Substitutions in a nanobody against a Bangiophyceae ACB domain-containing protein

The target is an ACB domain-containing protein from Bangiophyceae, with the sequence: MSLEQTFNKAAEEVKKLSSASNEDKLELYGYFKQAKEGDCSTQKPGGLFNQKEKAKWNAWNSKKGTSKEDAQRKYIEKVDQLCGTQFLQNVS

The starting nanobody, numbered sequentially along its chain like the target, is: QVQLQESGGGLVQPGGSLRLSCAASGDVRSIDSVGWYRQSPGKQRELVATISDMFGAEHVYSVKGRFTISRENAKNAWYLQMNSLKPEDTGVYYCHADVFLFGESWGQGTQVTVSS

Co-folded model of the target and the binder:
């Protein structure tokens, strides 16, 4: 199965996860955005509120420099860790 | 998949009030946070308020004290209570959900018009 096909399946499987820490959710978000859009291209959210958007931005921006393909692999690896799956070994 | 349906928009005079509702269906347990955005003619969609377990309710400065976002868990519904409405609050208001911080869903939007 292709890397991209596996990434998409992992993204569907993680939706079944009933719980995960906020840190794990942010790590998944960061790799997902890096995989889909590449390096963070937006400015850090400013202002006196917006902590959720700042956390999401930091999670994405911290992945800068990771190729889209490597971000897909890291995402799949994290999903396997959280869900007990073996998607990454299915990548050809 | 998460589907969102907004309601409660309309025409109101300055100083008036409206309550927007956002009802979610589908994989609602995967929703991490909900936000309200608005889009005025010729402008980009902008954040108005969010609510999440991690950070609670947050509102942009221009609406703080006038708008209140809230959640009703039993109905999988979110609300935006809008008080002291001004003409500059006119726009299409969209409900937005972050699905497990890595996906998103948008409602269709509901029009709010504040004019005399």
């Amino acid at each position: 199965m292709s890397l991209e096909q596996t990434f998409n399946k992992a993204a569907e499987e993680v939706k079944k996860l009933s719980s995960a820490s906020n840190e794990d959710k942010l790590e998944l978000y960061g790799y997902f955005k890096q995989a889909k859009e590449g390096d963070c291209s937006t400015q850090k959210p400013g202002g006196l509120f917006n902590q959720k958007e700042k956390a999401k931005w930091n999670a994405w921006n911290s992945k800068k420099g990771t190729s889209k393909e490597d971000a897909q692999r890291k995402y799949i690896e994290k999903v396997d860790q959280l869900c007990g799956t073996q998607f990454l070994q299915n990548v050809s | 998949q998460v589907q969102l349906q907004e309601s409660g928009g309309g025409l109101v005079q300055p100083g008036g009030s409206l309550r927007l509702s956002c009802a979610a269906s589908g994989d609602v347990r995967s929703i991490d946070s909900v936000g309200w955005y608005r889009q005025s003619p010729g402008k980009q969609r902008e954040l108005v308020a969010t609510i999440s377990d991690m950070f609670g309710a947050e509102h942009v400065y221009s609406v703080k004290g006038r708008f209140t976002i809230s959640r009703e868990n039993a109905k999988n519904a979110w609300y935006l209570q809008m008080n002291s409405l001004k003409p500059e609050d006119t726009g299409v208001y969209y409900c937005h959900a972050d699905v497990f911080l890595f996906g998103e869903s948008w409602g269709q939007g509901t029009q709010v018009t504040v004019s005399s």

All structures and binding outcomes here are computed predictions, with no experimental measurements behind them.

Binding is first evaluated for Phe55 to His in the binder's CDR2 with Phe102 to Trp in CDR3, which is predicted to hurt binding. In the starting design, Phe55 lies against target Gln51, Lys52 and Ala55, and Phe102 against target Val14 and Phe32. The variant cannot be placed reliably on the target. Histidine offers less nonpolar surface and tryptophan needs more room, so either could be responsible. The starting design remains the running best.

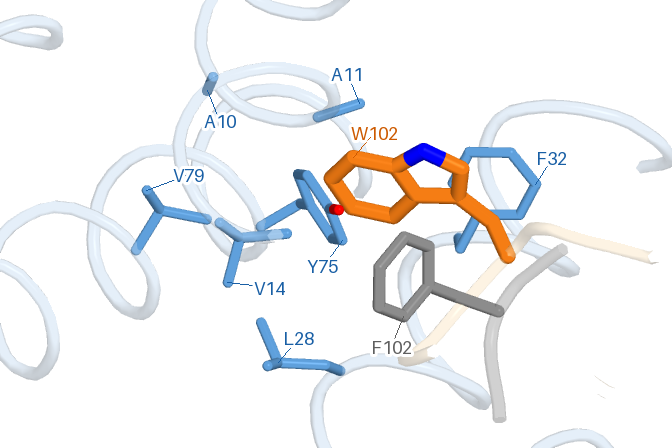
Phe102 to Trp, overlaid on the earlier design's pose near target Val14, Leu28 and Phe32, with the old side chain gray, the new one orange and target residues blue. In every panel, a dashed line is a polar contact in that particular model; only those that persist from model to model count as bonds in the text.

The variant with Asp98 to Glu and Gly103 to Asp, both in CDR3, is predicted to enhance affinity. Glu98 keeps the salt bridges to target Lys52 and Lys56, still close to the like charge of target Glu53. Asp103 forms a salt bridge with target Lys15, where glycine had no steady contact, and the backbone of binder Leu101 gains a hydrogen bond to Lys56. Acidic side chains seem to suit this lysine-rich surface. Both substitutions are carried forward.

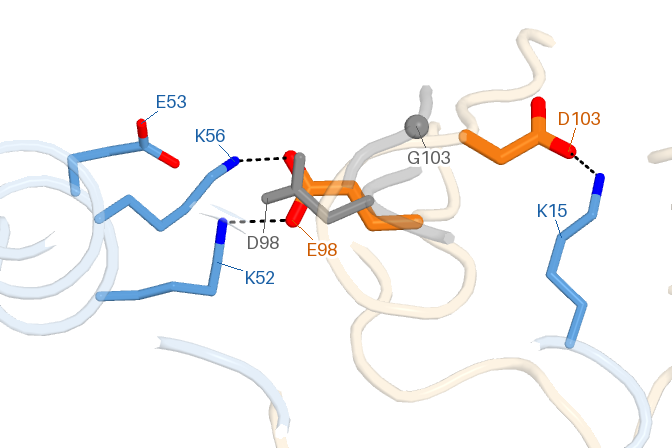
Asp98 to Glu and Gly103 to Asp, with target Lys15, Lys52, Glu53 and Lys56.

The complex bearing Ser33 to Trp in CDR1 and Phe102 to Tyr is likely about as tight as with the running best. Trp33 rests against target Lys52, as serine did. Tyr102 keeps the ring's contacts with target Lys15, Tyr29 and Phe32, and adds hydrogen bonds to target Tyr75 and the Ala11 backbone. These may be worth little, or the bulky tryptophan may offset them. Neither substitution is kept.

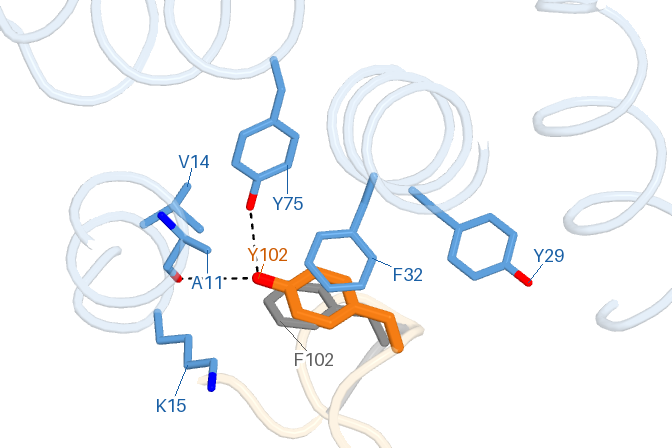
Phe102 to Tyr, with target Ala11, Tyr29, Phe32 and Tyr75.

Carrying Met54 to Phe and Phe55 to Asn in CDR2, the binder is predicted to be far weaker than the running best. Met54 normally touches target Asn22 and Leu26, but this variant has no trustworthy binding orientation. A rigid ring may fit poorly in place of flexible methionine, and asparagine probably cannot supply the nonpolar surface that Phe55 presents to target Lys52 and Ala55.

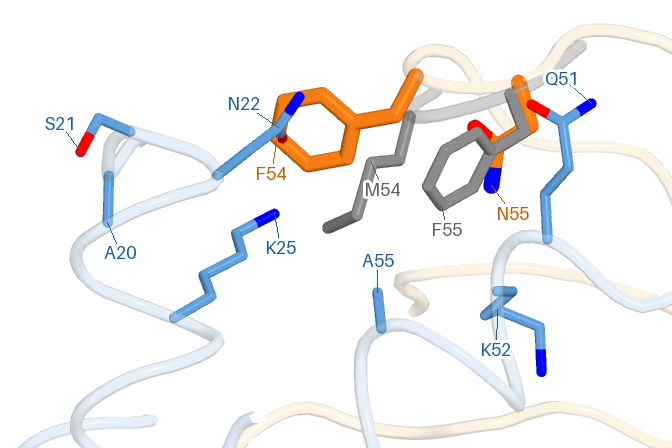
Met54 to Phe and Phe55 to Asn, overlaid on the earlier design's pose near target Asn22, Lys25, Gln51, Lys52 and Ala55.

Binding is evaluated for Asp27 to Leu in CDR1 with Phe102 to Tyr, which is predicted to help binding. Leu27 reaches target Lys15, whose long aliphatic stem suits a hydrophobic neighbor, whereas aspartate had no stable partner. Tyr102 again hydrogen bonds to target Ala11 and Tyr75. Binder Asp53 also gains a salt bridge to target Lys25, and Phe100 a contact with Lys15. Since the same tyrosine gave no net gain alongside Trp33, either Leu27 helps or Trp33 was masking a benefit. This becomes the running best.

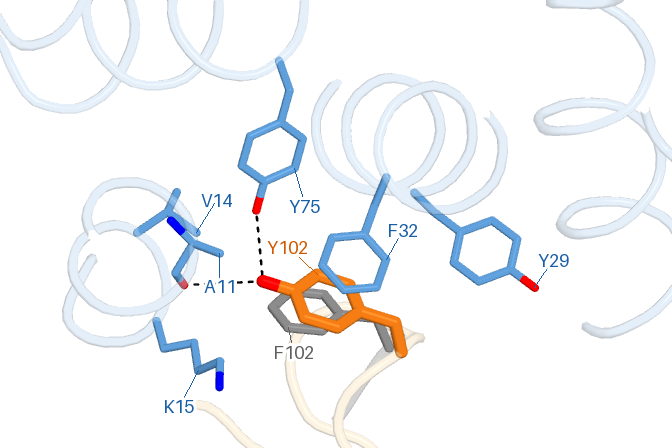
Phe102 to Tyr, with target Ala11, Val14, Tyr29, Phe32 and Tyr75.

The CDR2 variant with Ser52 to Asp and Glu58 to Asn is predicted to reduce affinity. Binder Asp52 sits closer to target Lys52 than serine did, but forms no salt bridge. Glu58 lay along target Phe49 and Gln51 and hydrogen bonded to the Gln51 backbone, while Asn58 only grazes Phe49. The shorter side chain probably cannot span the gap, and new polar contacts from binder Asp32 and Ser33 to Lys52 do not compensate.

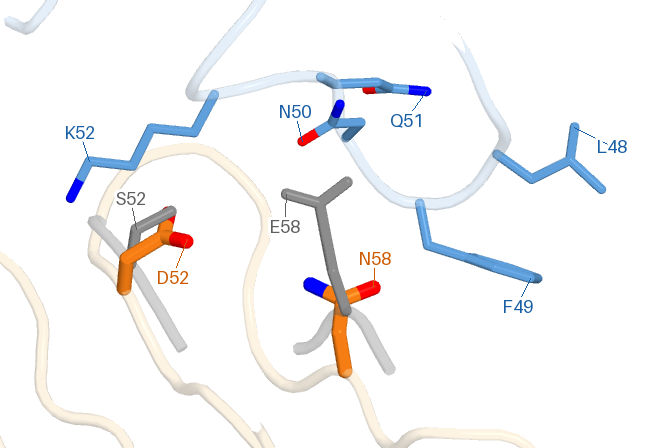
Glu58 to Asn and Ser52 to Asp, with target Phe49, Gln51 and Lys52.

The complex bearing Met54 to Leu and Glu98 to Gln is likely looser than with the running best. Leu54 retains the contacts with target Asn22 and Leu26. Gln98 has glutamate's length without its charge, so the salt bridges to target Lys52 and Lys56 give way to a hydrogen bond with Lys52. Losing the charge is the more evident explanation, even though it relieves repulsion from target Glu53, but the leucine may contribute.

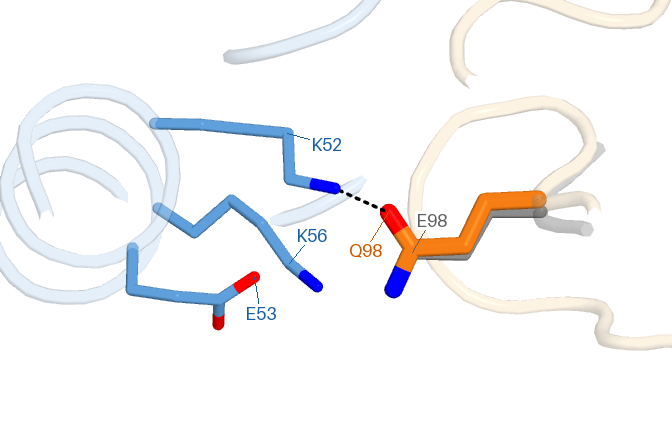
Glu98 to Gln, with target Lys52, Glu53 and Lys56.

Carrying Ser33 to Gln and Glu98 to Trp, the binder is predicted to be much weaker than the running best. Gln33 still touches target Lys52. Trp98 gives up the salt bridges and only brushes target Glu53 and Lys56, and binder Asp53 loses its bridge to target Lys25. A large neutral ring appears poorly suited to this charged patch.

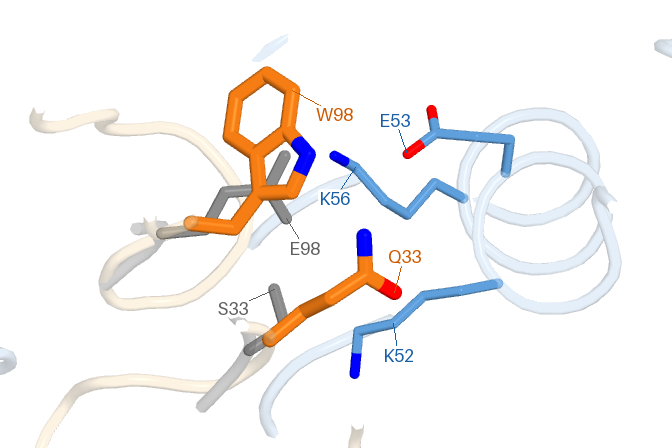
Glu98 to Trp and Ser33 to Gln, with target Lys52, Glu53 and Lys56.

Binding is evaluated for Ser30 to Arg with Asp32 to Gly in CDR1, which is predicted to hurt binding. Arg30 extends serine's hydrogen bonding from the backbone of target Lys15 to that of Lys16 and Leu17 as well. Gly32 loses aspartate's light contact with target Lys25, and binder Leu27 and Phe100 come away from Lys15. Adding positive charge and removing negative charge near these lysines may outweigh the new bonds, and glycine may loosen the loop.

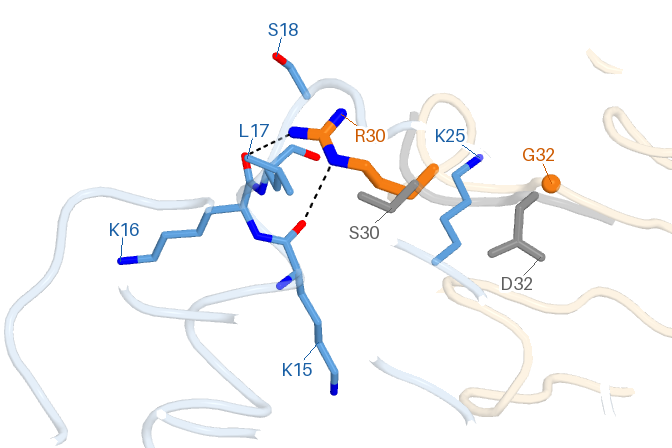
Ser30 to Arg and Asp32 to Gly, with target Lys15, Lys16, Leu17 and Lys25.

The variant with Asp32 to Phe and Asp103 to Asn is expected to lower affinity. Phe32 on the binder makes broader contact than aspartate, reaching target Asn22, Lys25 and Lys52. However, Asn103 loses the salt bridge to target Lys15, and binder Leu27 and Ser30 lose their hold on that residue too. The added surface apparently does not repay the loss of two acidic groups and the grip on Lys15.

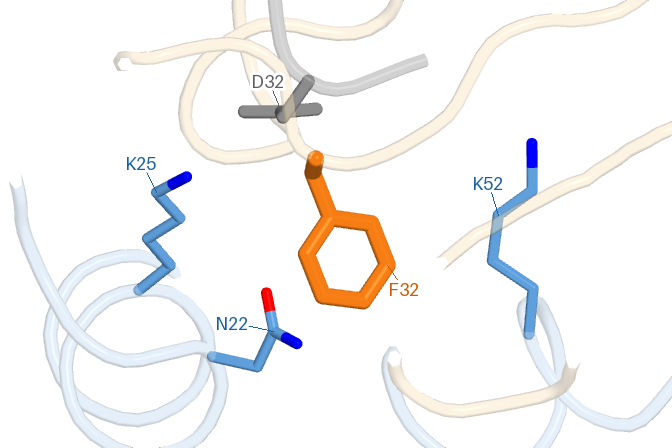
Asp32 to Phe, with target Asn22, Lys25 and Lys52.

The complex bearing Tyr102 to Phe and Asp103 to Val is likely looser than with the running best. Binder Phe102 stays against target Tyr29 and Phe32 but lacks the hydroxyl that bonded to Ala11 and Tyr75. Val103 touches target Lys15 but cannot pair with its charge. Both substitutions remove polar interactions, and their costs cannot be separated.

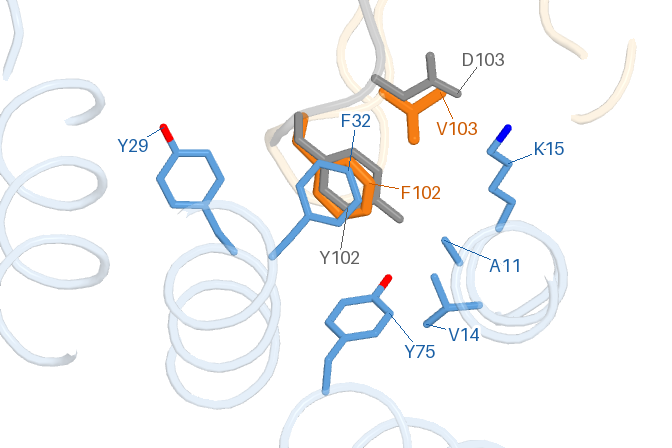
Tyr102 to Phe and Asp103 to Val, with target Ala11, Lys15, Tyr29, Phe32 and Tyr75.

Carrying Thr50 to Asp in CDR2 and Tyr102 to Leu, the binder is probably stronger than the running best. Asp50 makes a salt bridge to target Lys52, where threonine had no lasting contact, and binder Ser33 now hydrogen bonds to the same lysine. Leu102 keeps the contacts with target Tyr29 and Phe32 without tyrosine's hydrogen bonds, so those appear dispensable here. Binder Glu104 takes over the bridge to target Lys15 from Asp103. The new charge pair at Lys52 is a plausible source of the gain, though it is not tested alone. Both substitutions are carried forward.

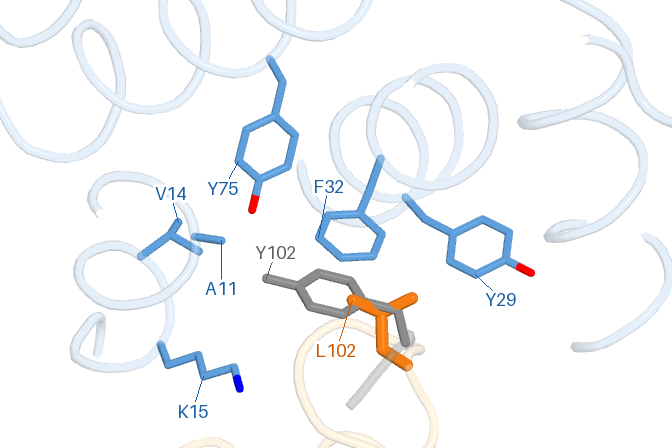
Tyr102 to Leu, with target Ala11, Tyr29, Phe32 and Tyr75.

Binding is evaluated for His59 to Val in CDR2 with Leu101 to Met in CDR3, which is predicted to hurt binding badly. Position 59 only skims target Phe49 in either form. Met101 reproduces leucine's contacts with target Lys25, Leu26, Tyr29 and Lys56, backbone hydrogen bond included, and the bridge to target Lys15 returns to binder Asp103. These contacts do not explain so large a loss.

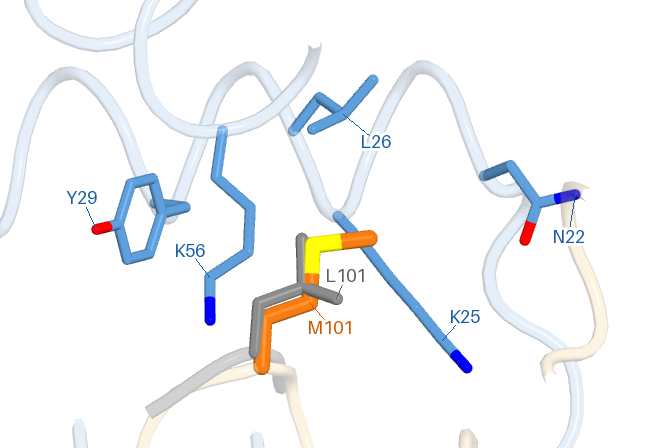
Leu101 to Met, with target Lys25, Leu26, Tyr29 and Lys56.

The variant with Met54 to Ile and Leu102 to Ile is predicted to reduce affinity sharply. Each isoleucine keeps its predecessor's target partners, Asn22 and Leu26 for position 54 and Tyr29 and Phe32 for position 102, although binder Leu27 leaves target Lys15. Branching next to the backbone could strain either loop, but the contacts themselves give little reason for the size of the drop.

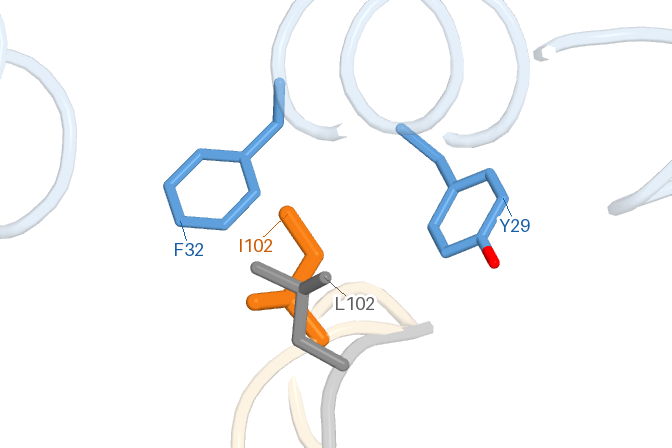
Leu102 to Ile, with target Tyr29 and Phe32.

The complex bearing Asp50 to Gln and Glu58 to Ser is likely far looser than with the running best. Gln50 trades the salt bridge to target Lys52 for a glancing contact. Ser58 scarcely reaches target Phe49 and loses Asn50 and Gln51, including the backbone hydrogen bond. As with Asn58, a short neutral side chain seems inadequate, and here a neighboring anchor goes with it.

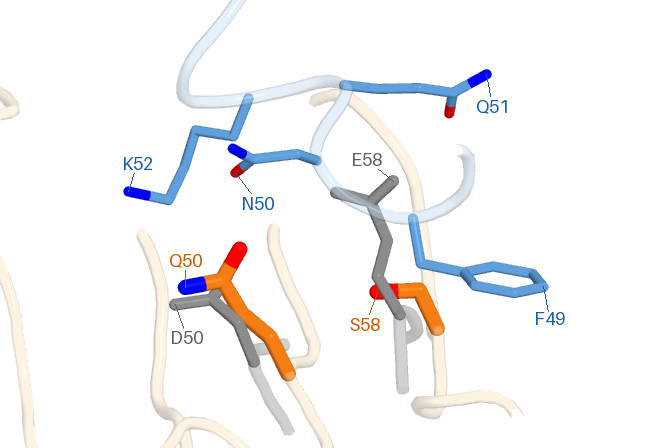
Glu58 to Ser and Asp50 to Gln, with target Phe49, Asn50, Gln51 and Lys52.

Carrying Ser33 to Met and Asp50 to Tyr, the binder is probably weaker than the running best. Both new side chains lean against target Lys52, replacing a hydrogen bond and a salt bridge. Binder Asp53 also loses its bridge to target Lys25, and Glu58 its bond to target Gln51. Covering Lys52 appears less useful than giving its charged tip polar partners.

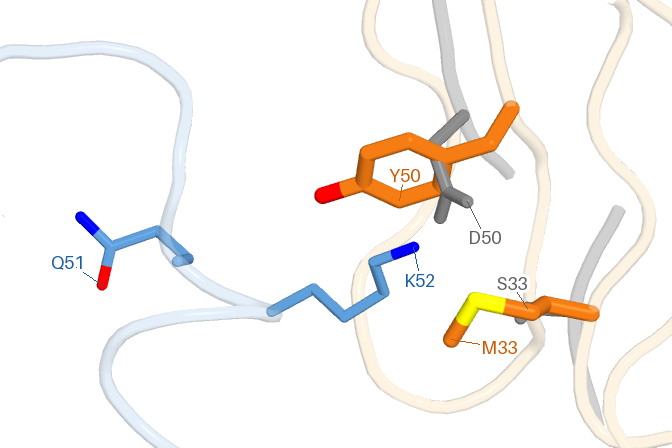
Asp50 to Tyr and Ser33 to Met, with target Gln51 and Lys52.

The best design overall combines Asp27 to Leu, Thr50 to Asp, Asp98 to Glu, Phe102 to Leu and Gly103 to Asp. It is predicted to bind far better than the starting nanobody, and its interface is modelled with confidence. Its sequence is: QVQLQESGGGLVQPGGSLRLSCAASGLVRSIDSVGWYRQSPGKQRELVADISDMFGAEHVYSVKGRFTISRENAKNAWYLQMNSLKPEDTGVYYCHAEVFLLDESWGQGTQVTVSS

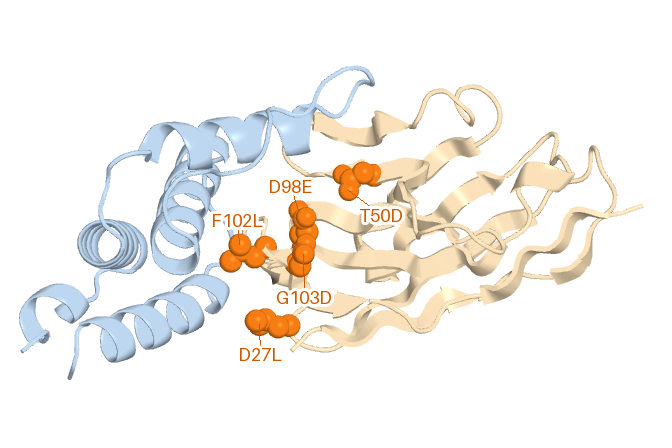
The final complex, with the target pale blue, the binder pale orange and side chains that differ from the start as orange spheres.

The predictions favor a binder that answers the lysines on this target's helices with acidic side chains. Binder Asp50 and Glu98 pair with target Lys52, helped by a hydrogen bond from Ser33, and Glu98 also reaches Lys56. Binder Asp32 and Asp53 pair with target Lys25, while Asp103 or Glu104 serves Lys15, with Leu27 alongside. Position 58 favors glutamate, which is long enough to reach the backbone of target Gln51.

The nonpolar contacts come mainly from CDR3, with binder Phe100 against target Val14, Leu17, Ala20 and Leu28, Leu101 against Leu26 and Tyr29, and Leu102 against Tyr29 and Phe32. In CDR2, Met54 covers target Asn22 and Leu26, and Phe55 covers Gln51, Lys52 and Ala55. Position 102 accommodates leucine, phenylalanine or tyrosine.

Because the substitutions come in pairs, these preferences remain inferences. The predictions argue against removing the charge at binder positions 32, 50, 98 or 103, shortening Glu58, or replacing Met54 or Phe55. They also counsel caution with tryptophan or isoleucine at 102 and methionine at 101, since even variants with conservative hydrophobic swaps can keep their contacts and lose much of their predicted affinity.